The target was the multifunctional methyltransferase subunit TRM112-like protein from Protostomia, a small partner of several methyltransferases. Its binding site combined a largely nonpolar helical surface near the N-terminus with the edge of another helix and neighbouring loops, including a C-terminal stretch. The binder was a 113-residue nanobody. All structures and outcomes described here came from computation, and none was measured.

Target sequence: MKLLTHNMLTSNIIKGVTKGFPLKIVAKKVEVKEVDYNAAFIIKTLSRVDWPALHQAAIEVGHGEELPDELGEDFKENDTLLKKIHNALLQVEVIDGDLVCPESGRTFPISNGIPNMLLLEHEVGN

Starting nanobody: QVQLQESGGGLVQAGGSLRLSCAASGNPSAIKNLGWYRQAPGKEREFVAAIYGDFVTQYADSVKGRFTISRDNAKNTVYLQMNSLKPEDTAVYYCASLGAGYWGQGTQVTVSS

Here is the predicted structure of the unmutated complex.
């Protein structure tokens, strides 16, 4: 699971859950896989990303020290920062672990880099 | 609340192509993240591909480079373009709402040698 993928995931569909974002990551196995750098893609993608959630996810998987707490206005001009964001967003992968709903504690497995968030019909209600 | 309807399955020779469609309707939050699973006879459902929102994609290793997932937001439809099909791709293909537990009825794909 890439951290970009994590940023798209929510558990708000669970019955009684309204604060199911971001999901907690309990990583068992994390890998760094090479992805071709594209600064234009990173800049465009950051307008669609919740930065606090990405920063927290990177901390949880042991890669948070590369990222600032806040994304400054000049980030587009900072090539060193853009490369760090590229690494965290696209190259860091959680291979095995769990996603945890921060409100309900419902856990979802990550197996072979694939999150399984398929709920049973009776769990859905929001 | 959510409806998922697959189409585009059929019989194809090895090396051929098919495009599956999943028409999604209902709660926008429940259809934000959509994927494809497949089930061969006597096996469990396995992950094939996912699209998260409108641009973040993921593929099973067995289909990378052969299959492409895409989305048409105007039609609320997700597509699975399947190229270079192999007999081992023979299965019922299910559209799923990821994180909401809704499934389509499935569409049969049969790849003959």
């Amino acid at each position: 699971m890439k951290l970009l993928t994590h940023n798209m995931l929510t558990s708000n569909i669970i019955k009684g859950v309204t604060k199911g974002f971001p999901l907690k990551i309990v990583a068992k196995k994390v890998e760094v896989k090479e992805v071709d750098y594209n600064a234009a893609f990173i800049i465009k993608t950051l307008s669609r990303v919740d930065w606090p959630a990405l920063h927290q996810a990177a901390i949880e998987v042991g890669h948070g020290e590369e990222l600032p707490d806040e994304l400054g206005e000049d980030f587009k001009e900072n090539d060193t920062l853009l490369k760090k964001i590229h690494n965290a967003l696209l190259q860091v992968e959680v291979i095995d672990g769990d996603l945890v709903c921060p409100e309900s504690g419902r856990t979802f497995p990550i197996s072979n880099g694939i999150p399984n968030m398929l709920l049973l019909e009776h769990e859905v209600g929001n | 609340q959510v409806q998922l309807q697959e189409s585009g399955g059929g019989l194809v020779q090895a090396g051929g192509s098919l495009r599956l469609s999943c028409a999604a309707s209902g709660n926008p939050s429940a259809i934000k993240n959509l994927g494809w699973y497949r089930q061969a006879p006597g096996k469990e459902r396995e992950f094939v591909a996912a699209i998260y929102g409108d641009f973040v994609t993921q593929y099973a290793d067995s289909v990378k480079g052969r299959f492409t997932i895409s989305r048409d937001n105007a039609k609320n439809t997700v597509y699975l373009q399947m190229n270079s099909l192999k007999p081992e791709d023979t299965a019922v293909y299910y559209c799923a709402s990821l994180g909401a537990g809704y499934w389509g009825q499935g569409t049969q794909v049969t790849v003959s040698s």

Residues were numbered sequentially along each chain, without an antibody numbering scheme. Initially, the nanobody's CDR2 covered target L4, T5, M8 and L9 and reached T45 and R48. CDR1 hydrogen-bonded to target M8, CDR3 met target I13, M117 and V124, and framework aromatics rested on target I114 and L118. Each step mutated the parent sequence, meaning the best nanobody up to that point.

## Step 1: K32M/F55Q/Q58I

K32M/F55Q/Q58I was predicted to impair binding severely. In the parent, K32 grazed target M8, F55 lay against target L4, M8, T45 and R48, and Q58 hydrogen-bonded to the backbone of target G113. The variant could not be placed reliably. Losing both the ring and the hydrogen bond may have mattered, but their effects were inseparable.

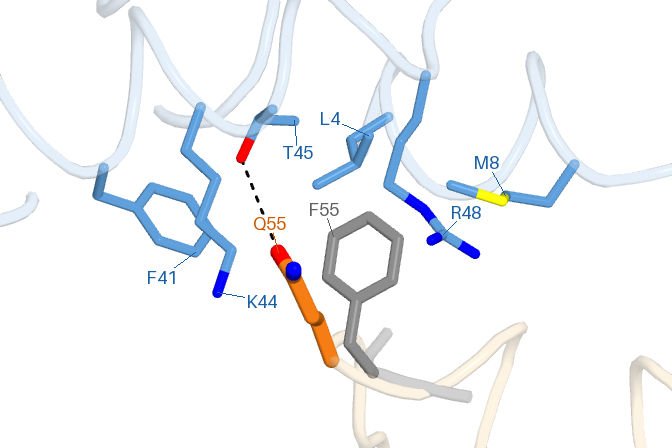
F55Q is shown near target L4, M8, T45 and R48, with the old side chain gray, the new one orange and target residues blue. Only one of the repeated predictions is pictured each time, with dashes for its possible hydrogen bonds; the discussion ignores those that don't recur across predictions.

## Step 2: Y52L/Q58L/G99M

With Y52L/Q58L/G99M, predicted binding was essentially unchanged, so the parent was kept. Binder L52 retained the tyrosine's contacts with target T5, M8 and L9, while L58 lost the bond to target G113. In CDR3, M99 added packing against target L9, T10, L23, F108 and M117. Gains and losses may have cancelled.

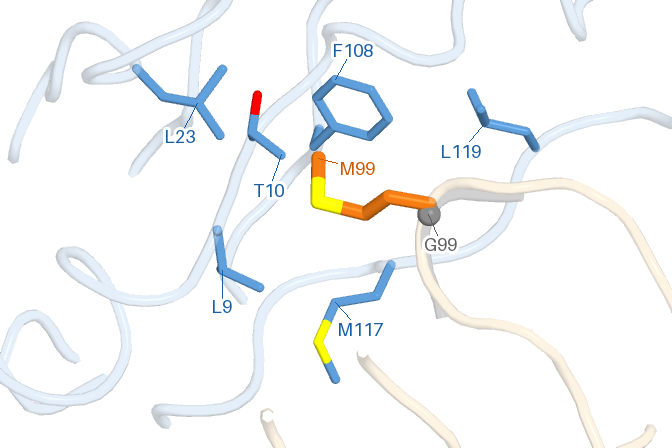
G99M is shown with target L9, T10, L23, F108 and M117.

## Step 3: F55I/Q58L/G99L

Predicted affinity decreased with F55I/Q58L/G99L. The smaller binder I55 reached only target M8 and R48. Binder L99 leaned on target M117, but the hydrogen bonds to the target backbone at M8, G113 and M117 disappeared. The added hydrophobic side chains apparently could not compensate.

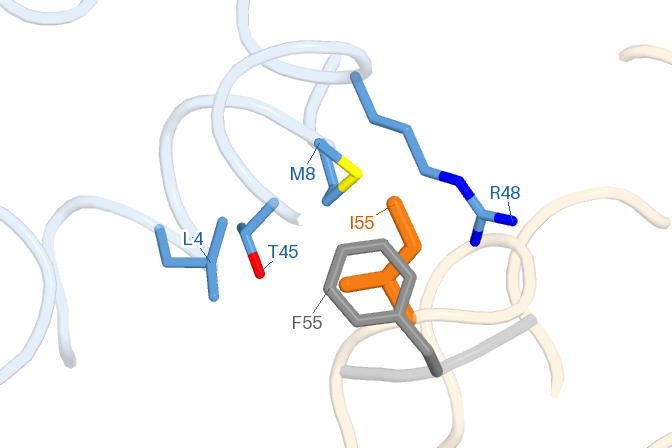
F55I is shown with target L4, M8, T45 and R48.

## Step 4: Y52I

Y52I alone was expected to reduce affinity sharply. The isoleucine still touched target T5 and M8 but no longer reached L9. Binder V56 also lost target M8, and binder Q58 lost its hydrogen bond, suggesting that a short, beta-branched residue here unsettled much of CDR2.

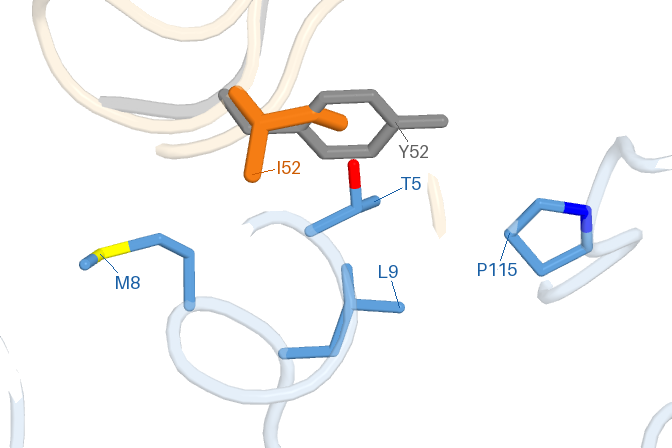
Y52I is shown beside target T5, M8, L9 and P115.

## Step 5: F55D/S97A/G99L

For F55D/S97A/G99L, predicted binding was greatly reduced. Binder D55 exchanged broad packing for a salt bridge with target R48, and A97 lost a faint contact with target L118. Binder L99 gained packing on target T10, F108 and M117. A charge pair was probably a poor substitute for a ring covering nonpolar surface, although this mutation was not tested alone.

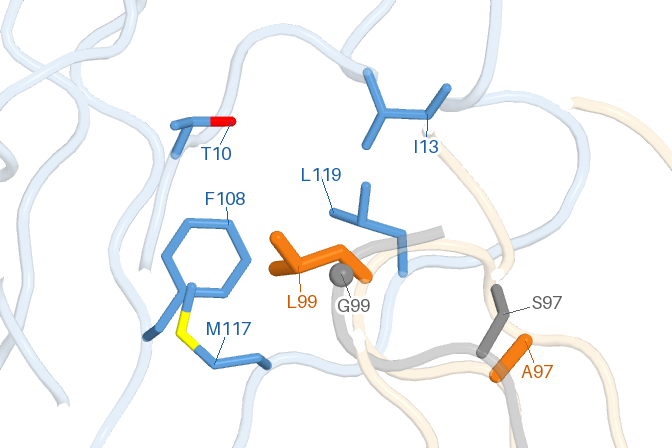
G99L and S97A are shown with target T10, F108 and M117.

## Step 6: N33D/Y52W/D54N

N33D/Y52W/D54N produced a large decrease in predicted affinity. Parent N33 had hydrogen-bonded to the backbone of target M8, and D54 had skimmed target R48. No dependable arrangement emerged for the variant. Aspartate's inability to donate a hydrogen bond and tryptophan's bulk against the target helix were both possible causes.

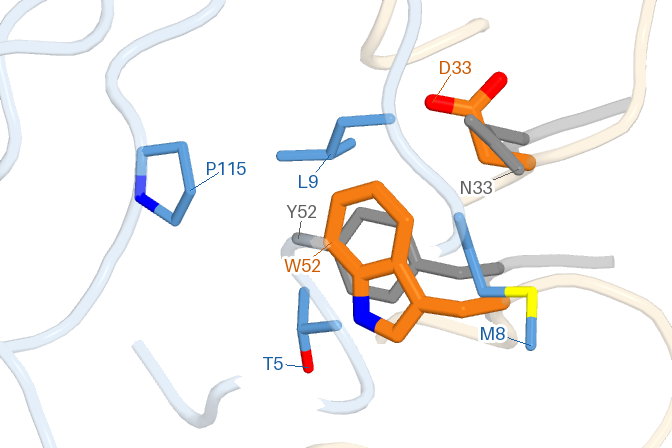
Y52W and N33D are shown near target T5, M8, L9 and P115.

## Step 7: A30P/Y52D/D54Q

A30P/Y52D/D54Q was predicted to impair binding strongly. Parent A30 and D54 had only brushed target I13 and R48, respectively, whereas Y52 was well packed. A charge beside target M8 and L9 was a plausible liability, as was proline's constraint on CDR1, but the modelled complex was too uncertain to decide.

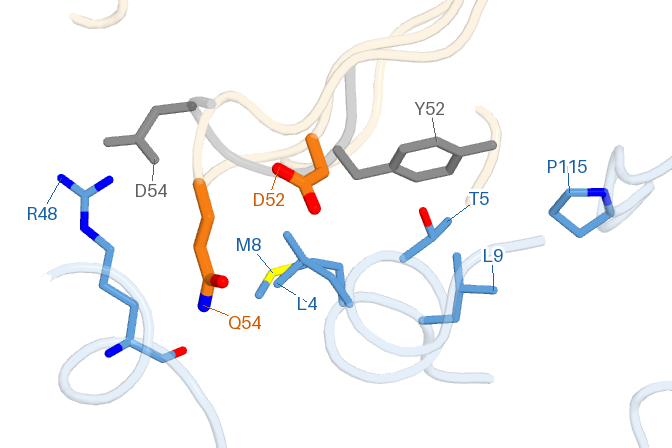
Y52D and D54Q are shown near target T5, M8, L9 and R48, with the variant overlaid on the parent's pose.

## Step 8: Y52S

Predicted affinity decreased steeply with Y52S. The variant had no reliable binding geometry. Serine kept a hydroxyl but lacked the ring that had covered target T5, M8 and L9, pointing to tyrosine's size and nonpolar surface as its useful features.

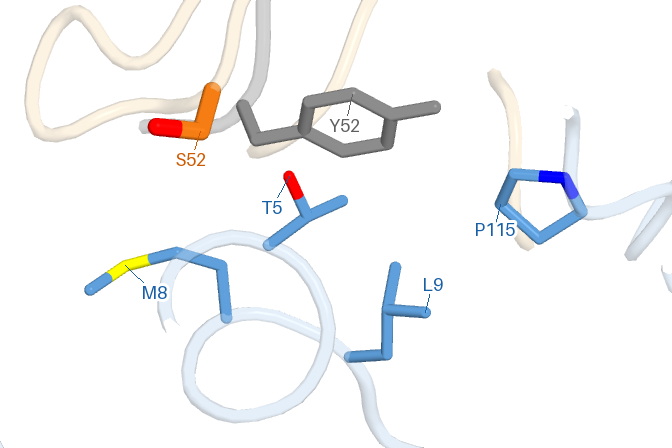
Y52S is superimposed on the parent's pose beside target T5, M8, L9 and P115.

## Step 9: F55M

F55M was expected to reduce affinity. Methionine held target M8 and R48 but released L4 and T45, and neighbouring binder V56 lost target T5 and M8. Hydrophobicity alone seemed insufficient: a flat, rigid ring may have spanned the two helices better than a flexible chain.

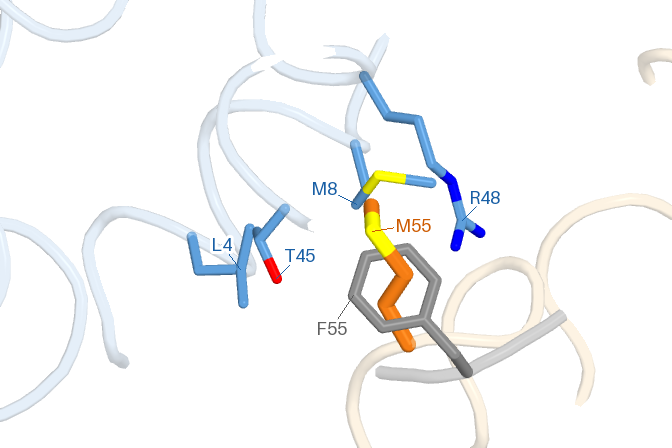
F55M is shown among target L4, M8, T45 and R48.

## Step 10: P28S

P28S left predicted binding about the same, and the parent stayed in place. Neither residue at this CDR1 position made lasting contact with the target, consistent with a tolerant site outside the interface.

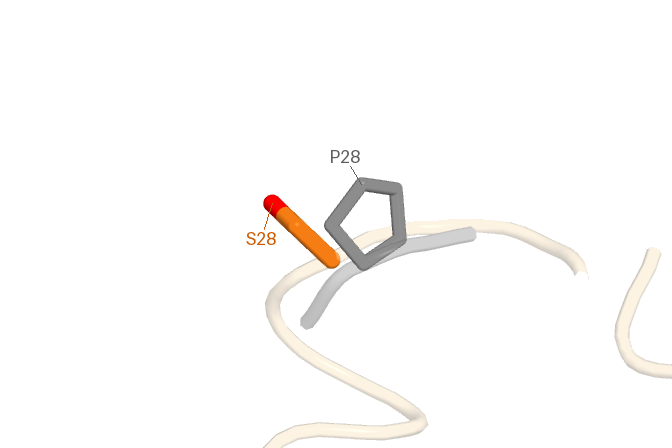
P28S is shown with no target residue close enough to draw.

## Step 11: N33H/D54Y/Y102R

Predicted binding was reduced by N33H/D54Y/Y102R. Binder H33 preserved the bond to target M8, Y54 found no stable partner, and R102 traded packing on target V124 for a salt bridge with E121. Meanwhile, CDR2 packing thinned and binder G99 lost its backbone bond to target M117. These losses may have outweighed the new charge pair.

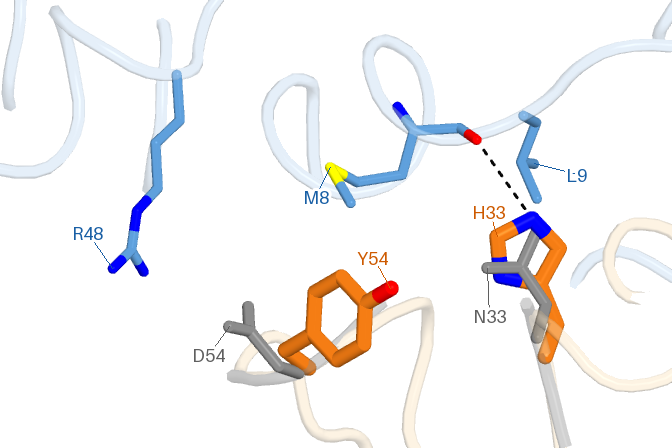
N33H and D54Y are shown with target M8, L9 and R48.

## Step 12: S97T

S97T, in CDR3, was predicted to impair binding. Serine and threonine both only grazed target L118, so the contacts did not explain the cost of the extra methyl group.

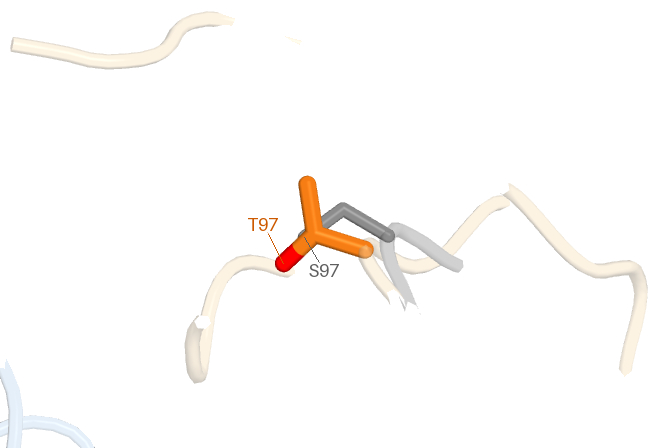
S97T is shown with no target residue near enough to include.

## Step 13: Y52A

With Y52A, predicted affinity decreased greatly. A methyl group replaced the side chain that had rested on target T5, M8 and L9, and the nanobody could no longer be positioned with confidence. As with serine, the likely cause was lost packing.

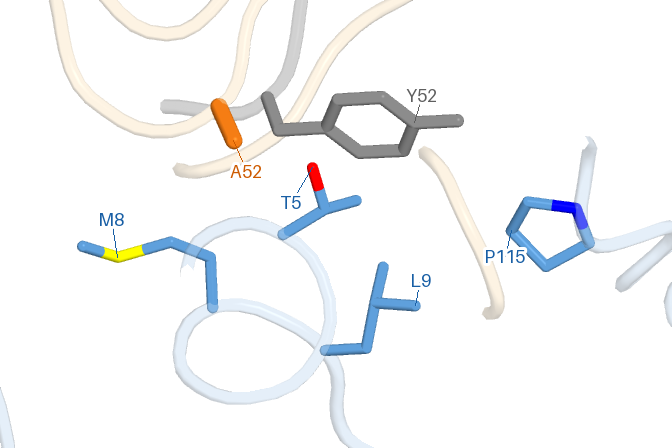
Y52A is shown next to target T5, M8, L9 and P115.

## Step 14: P28S/S29L/D54E

P28S/S29L/D54E was predicted to improve binding and became the parent sequence. Binder S29 had lacked a steady partner, whereas L29 settled against target N12 and I13. Binder S28 remained outside the interface, E54 still only brushed target R48, and F55 lost target L4. Leucine's reach onto the target loop was the likeliest benefit, though no variant isolated it.

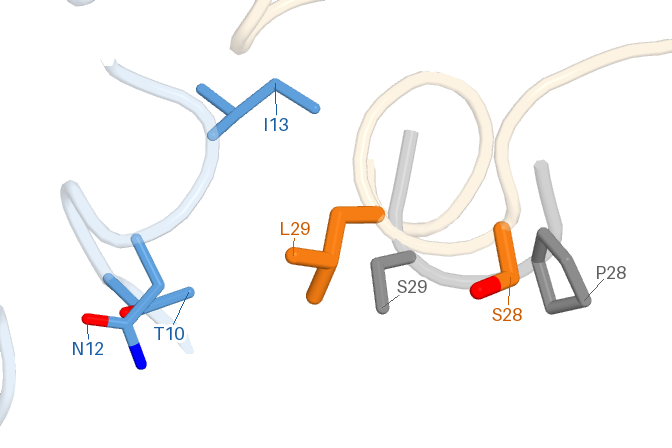
S29L and P28S are shown with target T10, N12 and I13.

## Step 15: V56L

On the new parent, V56L greatly reduced predicted binding. Valine had contacted target L4, T5 and M8, and leucine lost M8, although binder F55 regained target L4. The compact valine probably fitted the helix surface in a way that the longer side chain could not.

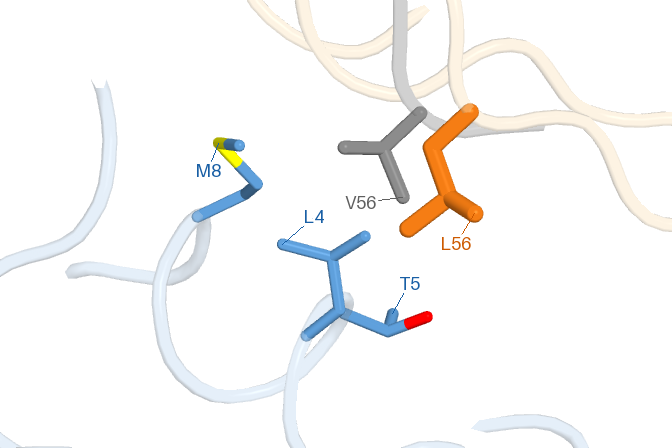
V56L is shown against target L4, T5 and M8.

## Step 16: F55Y/L98F/G99A

F55Y/L98F/G99A was expected to reduce affinity. Binder Y55 kept target R48 but lost T45. Binder F98 gained a backbone hydrogen bond with target L118, while A99, like the glycine in this parent, made only glancing contacts. The added hydroxyl may have shifted the ring, but the CDR3 mutations could also have contributed.

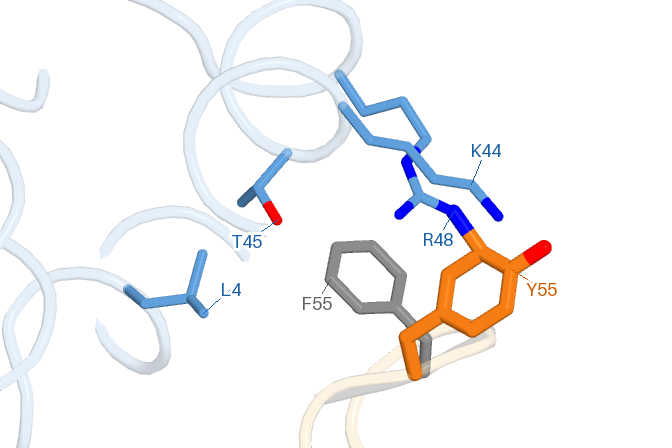
F55Y is shown near target L4, K44, T45 and R48.

## Step 17: E54G

Predicted affinity increased with E54G, which was carried forward. Glutamate had made only marginal contact with target R48, and glycine made no steady contact, but adjacent binder F55 now packed against target M8. Glycine's backbone freedom may have let CDR2 seat that ring better.

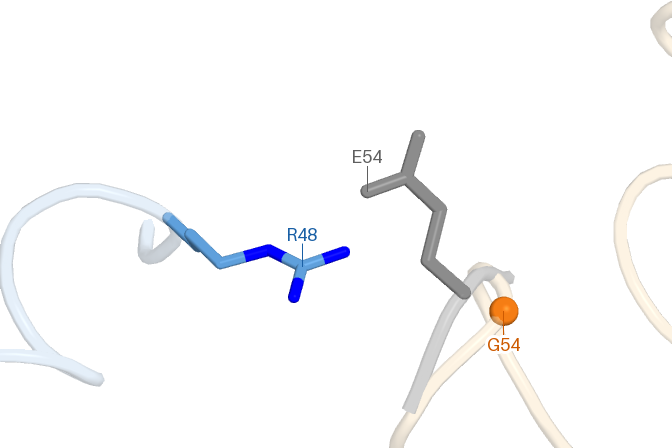
E54G is shown beside target R48.

## The final design and its lessons

The best design overall carried P28S/S29L/D54G, and its predicted binding was greatly improved over the start, with a confidently modelled interface.

Final nanobody: QVQLQESGGGLVQAGGSLRLSCAASGNSLAIKNLGWYRQAPGKEREFVAAIYGGFVTQYADSVKGRFTISRDNAKNTVYLQMNSLKPEDTAVYYCASLGAGYWGQGTQVTVSS

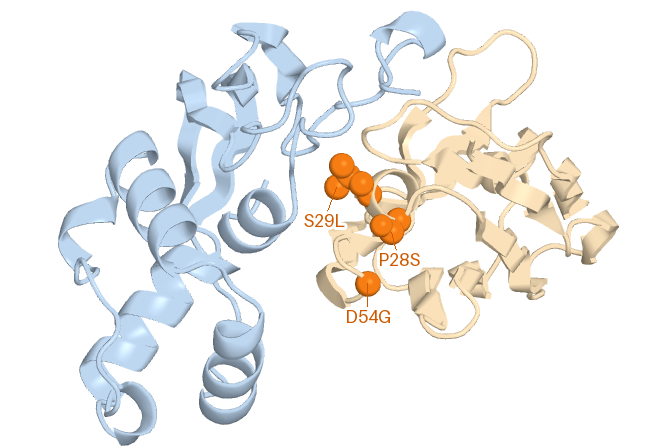
The whole final complex is shown with the target pale blue, the binder pale orange and side chains that differ from the start as orange spheres.

The predictions favored a closely fitted, nonpolar CDR2 around target M8: binder Y52 over target T5, M8 and L9, F55 bridging to target T45 and R48, and compact V56 against target L4, T5 and M8. They also favored glycine at binder position 54 and, less certainly, leucine at 29 against target T10, N12 and I13. Polar binder residues anchored the target backbone, K32 and N33 at M8 and Q58 at G113, while framework F47 and W103 covered target I114 and L118, respectively.

The predictions argued against small or beta-branched residues at binder position 52, methionine at 55, leucine at 56 and threonine at 97. Leucine at 52 was tolerated in one combination, but every variant that replaced F55 had lower predicted affinity, as did both that traded packing for a salt bridge.